The target was the nitrite reductase small subunit NirD from Nocardiopsis.

Target sequence: MTTTAPATTTHTWITACPTHHLHPEDPLAVLMPDHTQLVLVRTHTGHLHALDNIDPYTGAAVLARGIIGDHHGRPTLTSPLLKHTFDLNTGHSLTDPHTRLNTHPVRTRNHHIQIHTRPEQDTHTP

Starting binder sequence: MLSFLEEFEFKSSSFSEKEKKKMQRELEEDFLSRVIISNKSEEELKELFKQEYENLKKIWEARKKQ

Backbone model:
């Protein structure tokens, strides 16, 4: 590696893992090339999500150790430390909607899960 | 497989030896299952492992509080 890394990896899809590596309801920690820590989730309905792994209430990268749930039809992820719960679709905390996890686009291509390096804009706010 | 994993010793006195062994197994399994998309030096992996140890310790402490 050079002594000068690129300042950002900004606009690409990267391959994370084979689709079978991610089991439903079993979150998986991912370390992105820019050192961003994400949690990768497949719900029991088969939907894919990628969100920040850092719990904003504690600063600890623990959300991959959290529990997938459902809150009035909305899939959720609950932190193992203070039990704050986040909407998987939007990243918003259910108790404080101004607190939000970044979400990243995620897709299946050629039997692999791909994650976009750039977080989504907050255009899906309820 | 990583040499620093073999050298790591769980040092908390607040947990029994049985608890420490379970925590160390959980830490190793979780760390090894993690998807790492970029090359990391052994030093970088060691530092990441230390951070994961502290996070896991917090989780176990929270579980005991229940």
């Amino acid at each position: 590696m050079t002594t000068t890394a690129p300042a950002t990896t900004t606009h690409t899809w990267i391959t994370a893992c084979p689709t079978h590596h991610l089991h439903p309801e079993d979150p998986l920690a991912v370390l992105m090339p820019d050192h961003t820590q994400l949690v990768l989730v497949r719900t029991h309905t088969g939907h894919l999500h990628a969100l920040d792994n850092i719990d904003p209430y504690t600063g600890a990268a623990v959300l991959a150790r959290g529990i997938i749930g459902d809150h009035h039809g909305r899939p959720t992820l609950t932190s193992p430390l203070l039990k704050h719960t986040f909407d998987l679709n939007t990243g918003h905390s259910l108790t404080d909607p101004h607190t939000r996890l970044n979400t990243h686009p995620v897709r299946t291509r050629n039997h692999h899960i791909q994650i976009h390096t750039r977080p989504e804009q907050d255009t899906h706010t309820p | 497989m990583l040499s620093f994993l073999e050298e790591f010793e769980f040092k908390s006195s607040s947990f029994s030896e049985k608890e420490k062994k379970k925590m160390q197994r959980e830490l190793e399994e979780d760390f090894l299952s993690r998807v790492i998309i970029s090359n990391k030096s052994e030093e970088e992996l060691k530092e990441l492992f230390k951070q994961e140890y502290e996070n896991l310790k917090k989780i176990w402490e929270a579980r005991k509080k229940q």

All structures and binding effects were computed from modelled complexes, not measured.

## Variant 1

Changing E to Q at binder position 52 was predicted to weaken binding. In the starting design, the initial reference, E52 in helix 3 formed a salt bridge with target R65. The variant could not be placed reliably, perhaps because the neutral amide could not replace that charge pairing.

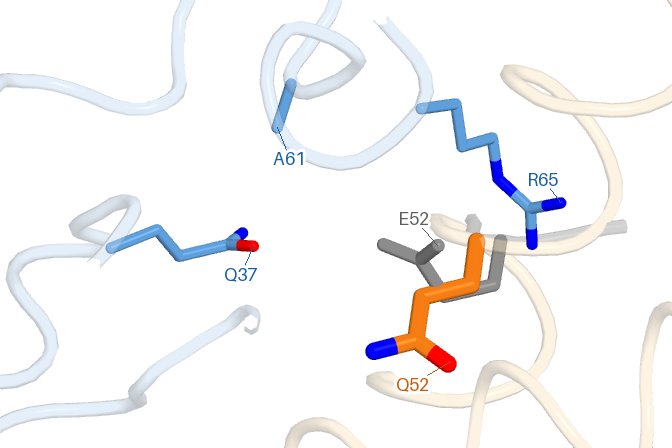
E to Q at position 52, overlaid on the reference pose near target Q37, A61 and R65, with the old side chain gray, the new one orange and target residues blue. Dashes in these pictures mark polar contacts in a single prediction; the text counts only contacts that most of the models share.

## Variant 2

With A to V at position 62, predicted affinity rose. In helix 3, A62 had only grazed target loop residues P80 and L81, whereas valine rested against L81, probably burying more nonpolar surface. This variant became the reference.

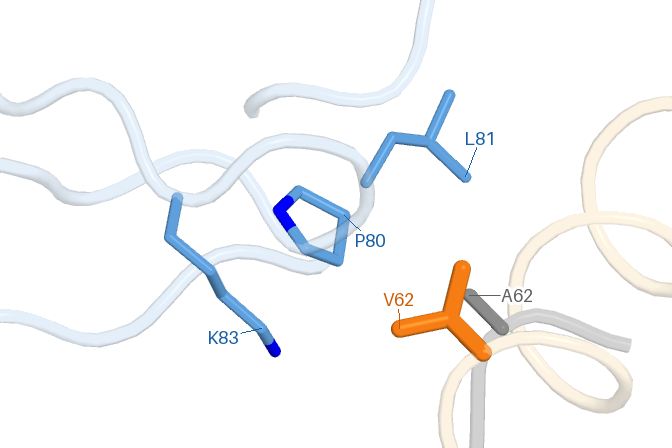
A to V at position 62, with target P80, L81 and K83.

## Variant 3

Together, R to H at position 34 and L to W at position 56 sharply reduced predicted affinity. The binder's loop residue R34 had contacted target A29, and its L56 had lain against target R65. No dependable binding mode emerged, and the effects of the two changes could not be separated.

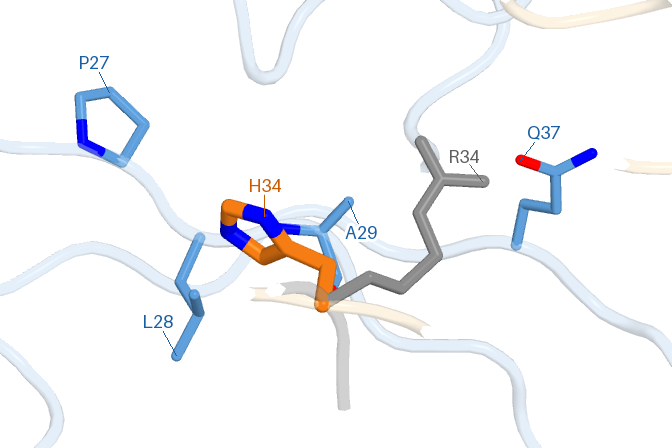
R to H at position 34, overlaid on the reference pose near target P27, L28, A29 and Q37.

## Variant 4

The change N to W at position 55 was predicted to be strongly deleterious. N55, in helix 3, had sat against target V62. The variant's placement was uncertain, possibly because an indole ring needed more room than this loop offered.

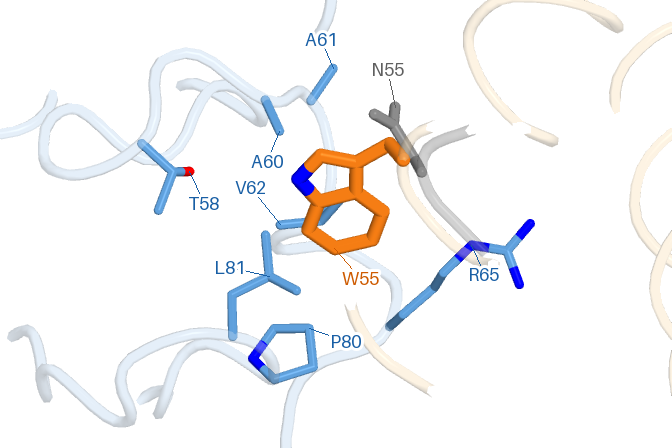
N to W at position 55, overlaid on the reference pose near target A60, A61, V62 and R65.

## Variant 5

When E to Q at position 52 was applied to the reference carrying V62, the modelled interaction became much weaker. Binder E52 had still been paired with target R65, and removing its charge again left no well-defined complex.

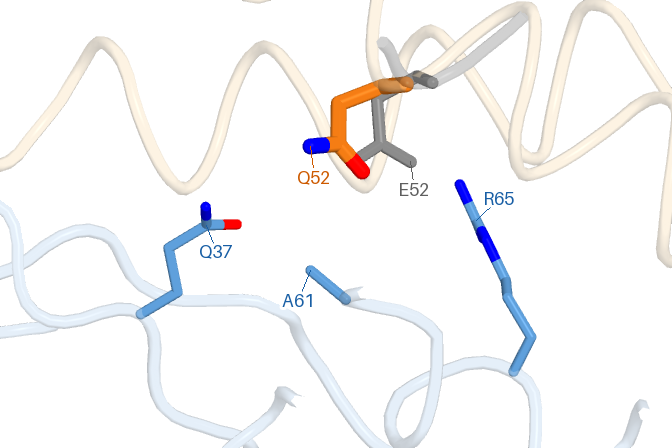
E to Q at position 52, with target Q37, A61 and R65.

## Variant 6

Changing L to Y at position 48 was expected to enhance affinity. L48, in helix 3, had scarcely reached target strand residues L31 and Q37. Tyrosine lay against both, its longer ring plausibly suiting a surface that was partly nonpolar and partly polar.

Binder V35 also gained contact with target C17, while the hydrogen bond from binder K40 to target H35 and the salt bridge from binder E52 to target R65 disappeared. The variant became the reference.

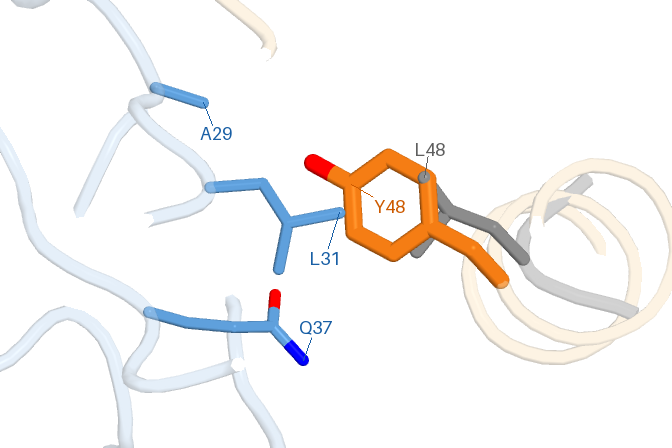
L to Y at position 48, with target A29, L31 and Q37.

## Variant 7

Predicted affinity fell with R to I at position 34. Arginine had contacted target A29 while lying near the like-charged target R65. Isoleucine removed that potential repulsion and touched both A29 and L31, but binder D30 lost contact with R65. The arginine may have helped position its neighbours, although the contacts did not establish this.

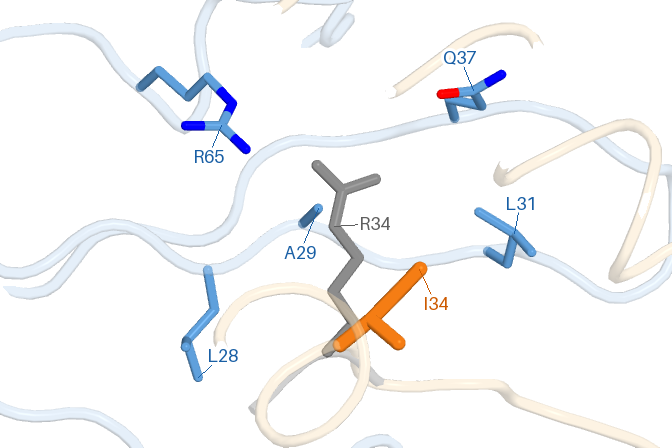
R to I at position 34, with target A29, L31, Q37 and R65.

## Variant 8

Combining S to E at position 3 with N to F at position 55 was predicted to weaken binding greatly. Binder S3, in helix 1, had made no persistent target contact, whereas N55 had adjoined target V62. The variant had no reliable placement, and this pairing alone could not show which change was responsible.

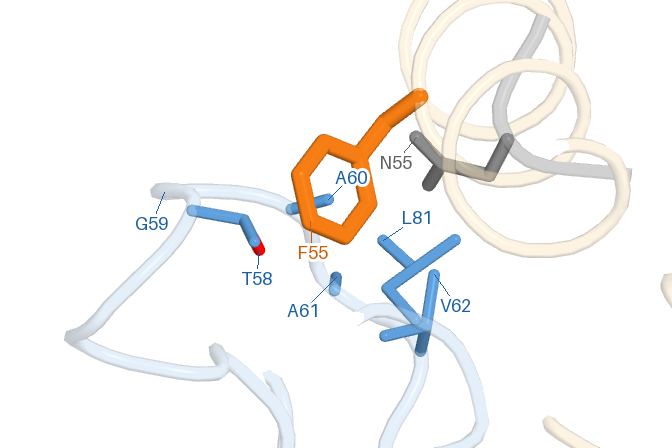
N to F at position 55, overlaid on the reference pose near target A60, A61, V62 and L81.

## Variant 9

On its own, N to F at position 55 caused a large drop in predicted affinity. Replacing the asparagine beside target V62 again left the complex poorly defined. The phenylalanine was therefore sufficient for a loss like that of variant 8.

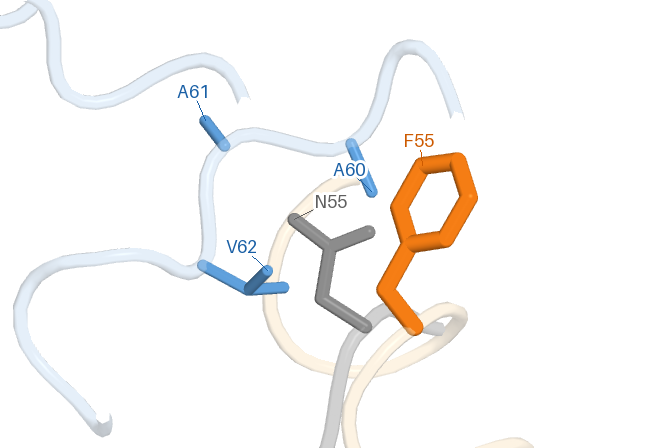
N to F at position 55, overlaid on the reference pose near target A60, A61 and V62.

## Variant 10

With I to H at position 59, the modelled interaction weakened markedly. I59, in helix 3, had nestled among target V62, R65, P80 and L81. No trustworthy arrangement was found with histidine, whose flat, polar ring was probably a poor match for this largely nonpolar patch.

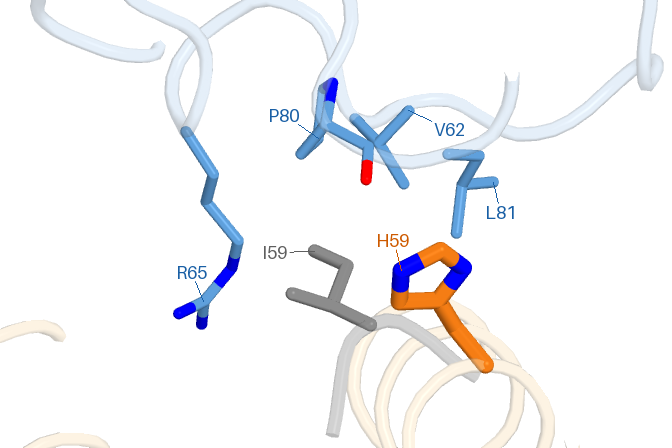
I to H at position 59, overlaid on the reference pose near target V62, R65, P80 and L81.

## Variant 11

The changes N to T at position 55 and V to W at position 62 were together predicted to be highly deleterious. Binder N55 had contacted target V62, and binder V62 had contacted target L81. The variant's position was unresolved, and either the branched threonine or the bulky tryptophan could have been at fault.

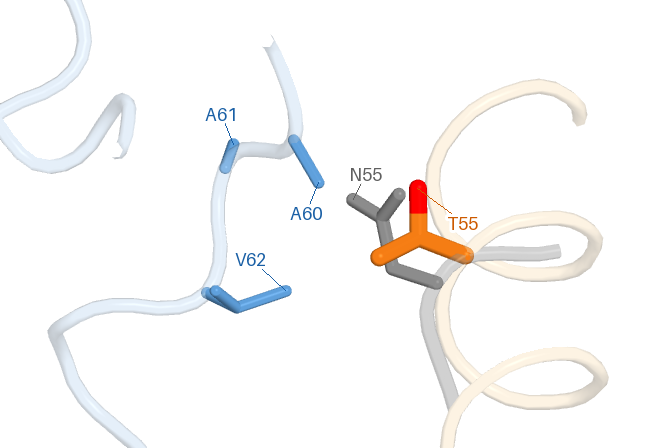
N to T at position 55, with target A60, A61 and V62.

## Variant 12

Changing L to Y at position 56 was predicted to be neutral. Leucine had leaned on target R65, whereas tyrosine made no lasting target contact. Binder E26 also lost its salt bridge to R65, and binder I59 its contact with target L81. The contacts did not explain why these losses were tolerated, and the reference was retained.

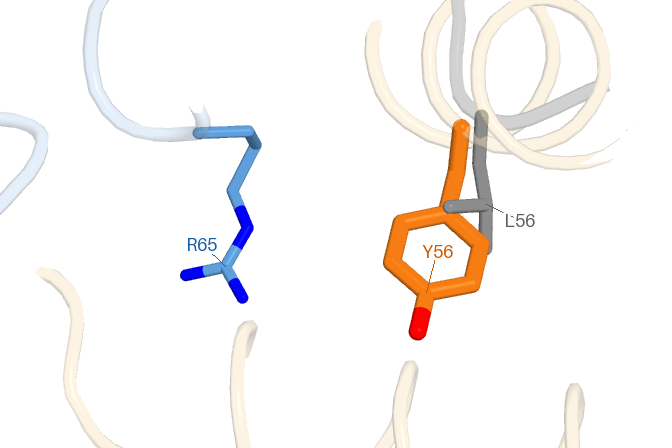
L to Y at position 56, with target R65.

## Variant 13

Together, L to P at position 2 and E to Q at position 52 were predicted to strengthen binding. Neither residue at binder position 2 steadily touched the target. E52 had only brushed target Q37, A61 and R65, whereas Q52 formed a hydrogen bond to Q37. Binder Q51 did likewise, while binder S33 lost a backbone hydrogen bond to target H21.

Unlike in variants 1 and 5, the reference carried Y48 and already lacked the salt bridge at position 52, so removing the charge may have cost little. A contribution from the proline could not be excluded. Both changes entered the reference.

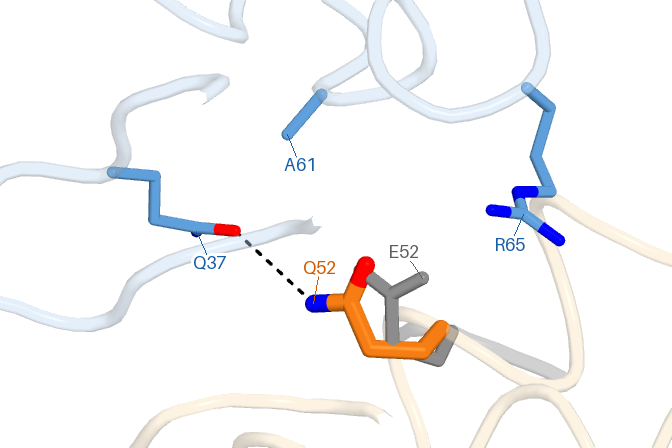
E to Q at position 52, with target Q37, A61 and R65.

## Variant 14

The change I to F at position 37 was expected to reduce affinity. In the binder's strand, I37 had contacted target I14, A16, V30 and P33 and made a backbone hydrogen bond with L31. Phenylalanine instead met I14, T15, M32 and P33 and lacked that bond, suggesting that the ring disturbed strand pairing.

Binder S38 also lost contact with target P33. New hydrogen bonds from binder K40 and S33 evidently did not compensate.

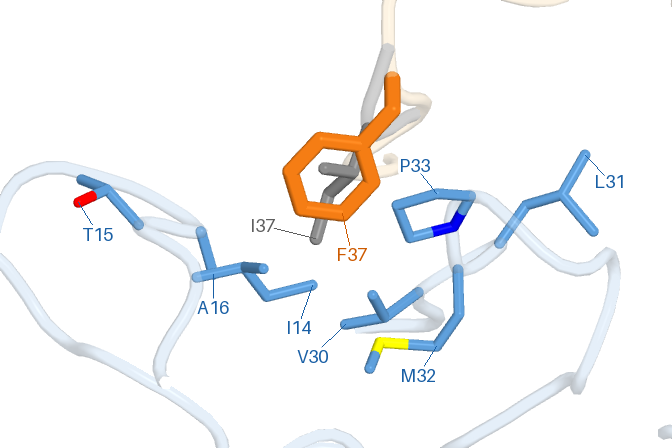
I to F at position 37, with target I14, T15, A16, V30, L31, M32 and P33.

## Variant 15

In the updated reference, N to F at position 55 lowered predicted affinity steeply. Asparagine had touched target V62, and the ring now reached A60 and A61 as well. Binder Q52 gained a hydrogen bond to target R65, but binder R34 came near that same positive residue. Binder E44 lost contact with target H35, and binder Q51 lost its bond to target Q37. The ring may thus have been accommodated at the expense of contacts elsewhere along helix 3.

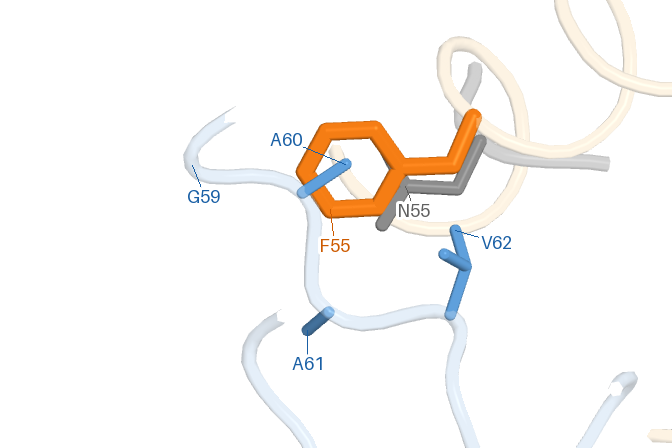
N to F at position 55, with target G59, A60, A61 and V62.

## Variant 16

Predicted affinity was essentially unchanged by S to I at position 38. Serine, just beyond the binder's strand, had contacted target P33. Isoleucine added contact with I14 and a backbone hydrogen bond with L31.

The binder shifted, however. Its R34 left target A29 for a salt bridge with target D26, and its V35 lost contact with A16 and backbone pairing with A29. Gains and losses appeared to cancel, and the reference stood.

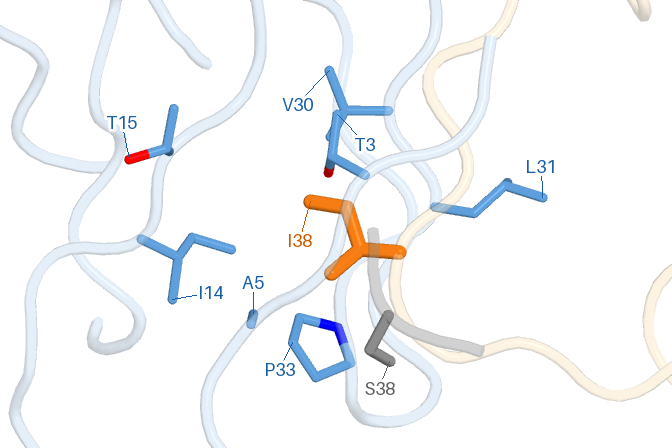
S to I at position 38, with target I14, T15, V30, L31 and P33.

## Variant 17

With R to K at position 34 and K to E at position 50, the modelled interaction became far weaker. K34 kept arginine's contact with target A29 and added L31, while binder position 50 had no steady target contact in either form.

Binder I36 and K40 both lost contact with L31, and K40 also left target H35, although binder I37 and K40 newly engaged target M32. This rearrangement may have contributed, but neither change was tested alone.

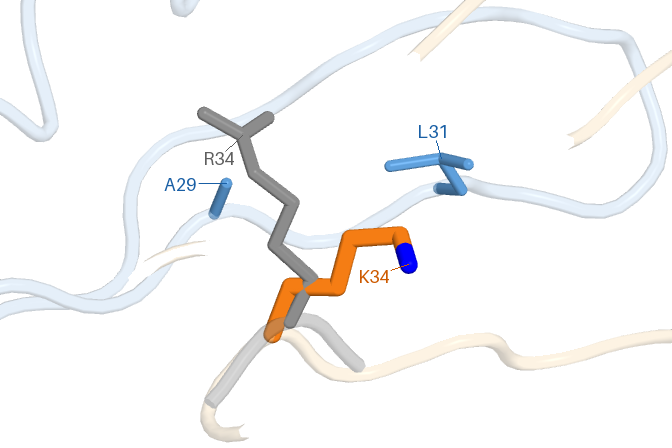
R to K at position 34, with target A29 and L31.

## Variant 18

The pair K to E at position 21 and L to K at position 32 was predicted to have little effect. Both positions lay in binder helix 2 and made no sustained target contact before or after, consistent with that outcome. The reference was retained.

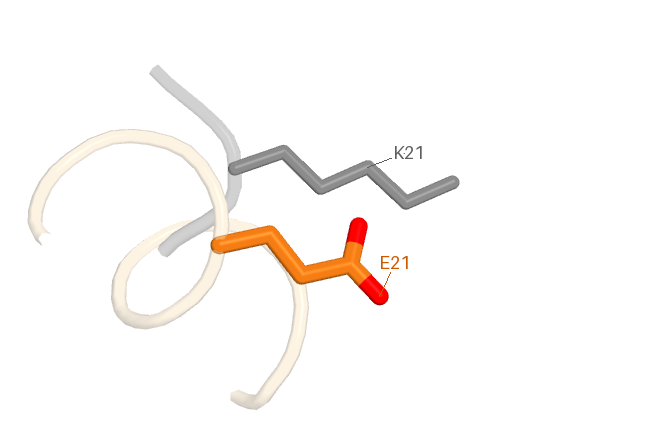
K to E at position 21, with no target residue close enough to be shown.

## Final design

Variant 13 was the best design overall, with a confidently modelled interface and much stronger predicted binding than the start. It carried L to P at position 2, L to Y at position 48, E to Q at position 52 and A to V at position 62.

Final binder sequence: MPSFLEEFEFKSSSFSEKEKKKMQRELEEDFLSRVIISNKSEEELKEYFKQQYENLKKIWEVRKKQ

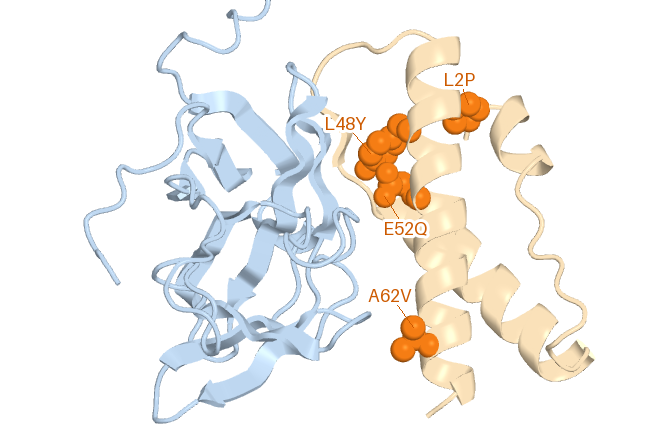
The final complex, with the target pale blue, the binder pale orange and side chains differing from the start as orange spheres.

The predictions favored a short hydrophobic binder strand, V35 to I37, paired with the backbone of target A29 and L31 and covering I14, A16, C17, V30 and P33. Isoleucine was preferred to phenylalanine at binder position 37. Just before the strand, R34 was preferred to isoleucine, and histidine and lysine also fared poorly there, though only alongside other changes.

Along binder helix 3, the models favored tyrosine at position 48 against target L31 and Q37, the small polar N55 beside target V62, and branched aliphatic residues at positions 59 and 62 against the target loop around L81. Aromatic rings at position 55 and histidine at position 59 were the clearest single changes to avoid.

Target R65 kept an acidic partner in binder D30. At binder position 52, the predictions favored glutamate while it paired with R65. Glutamine, bonded to target Q37, was favored only once that pairing had gone, in a design also carrying Y48 and P2.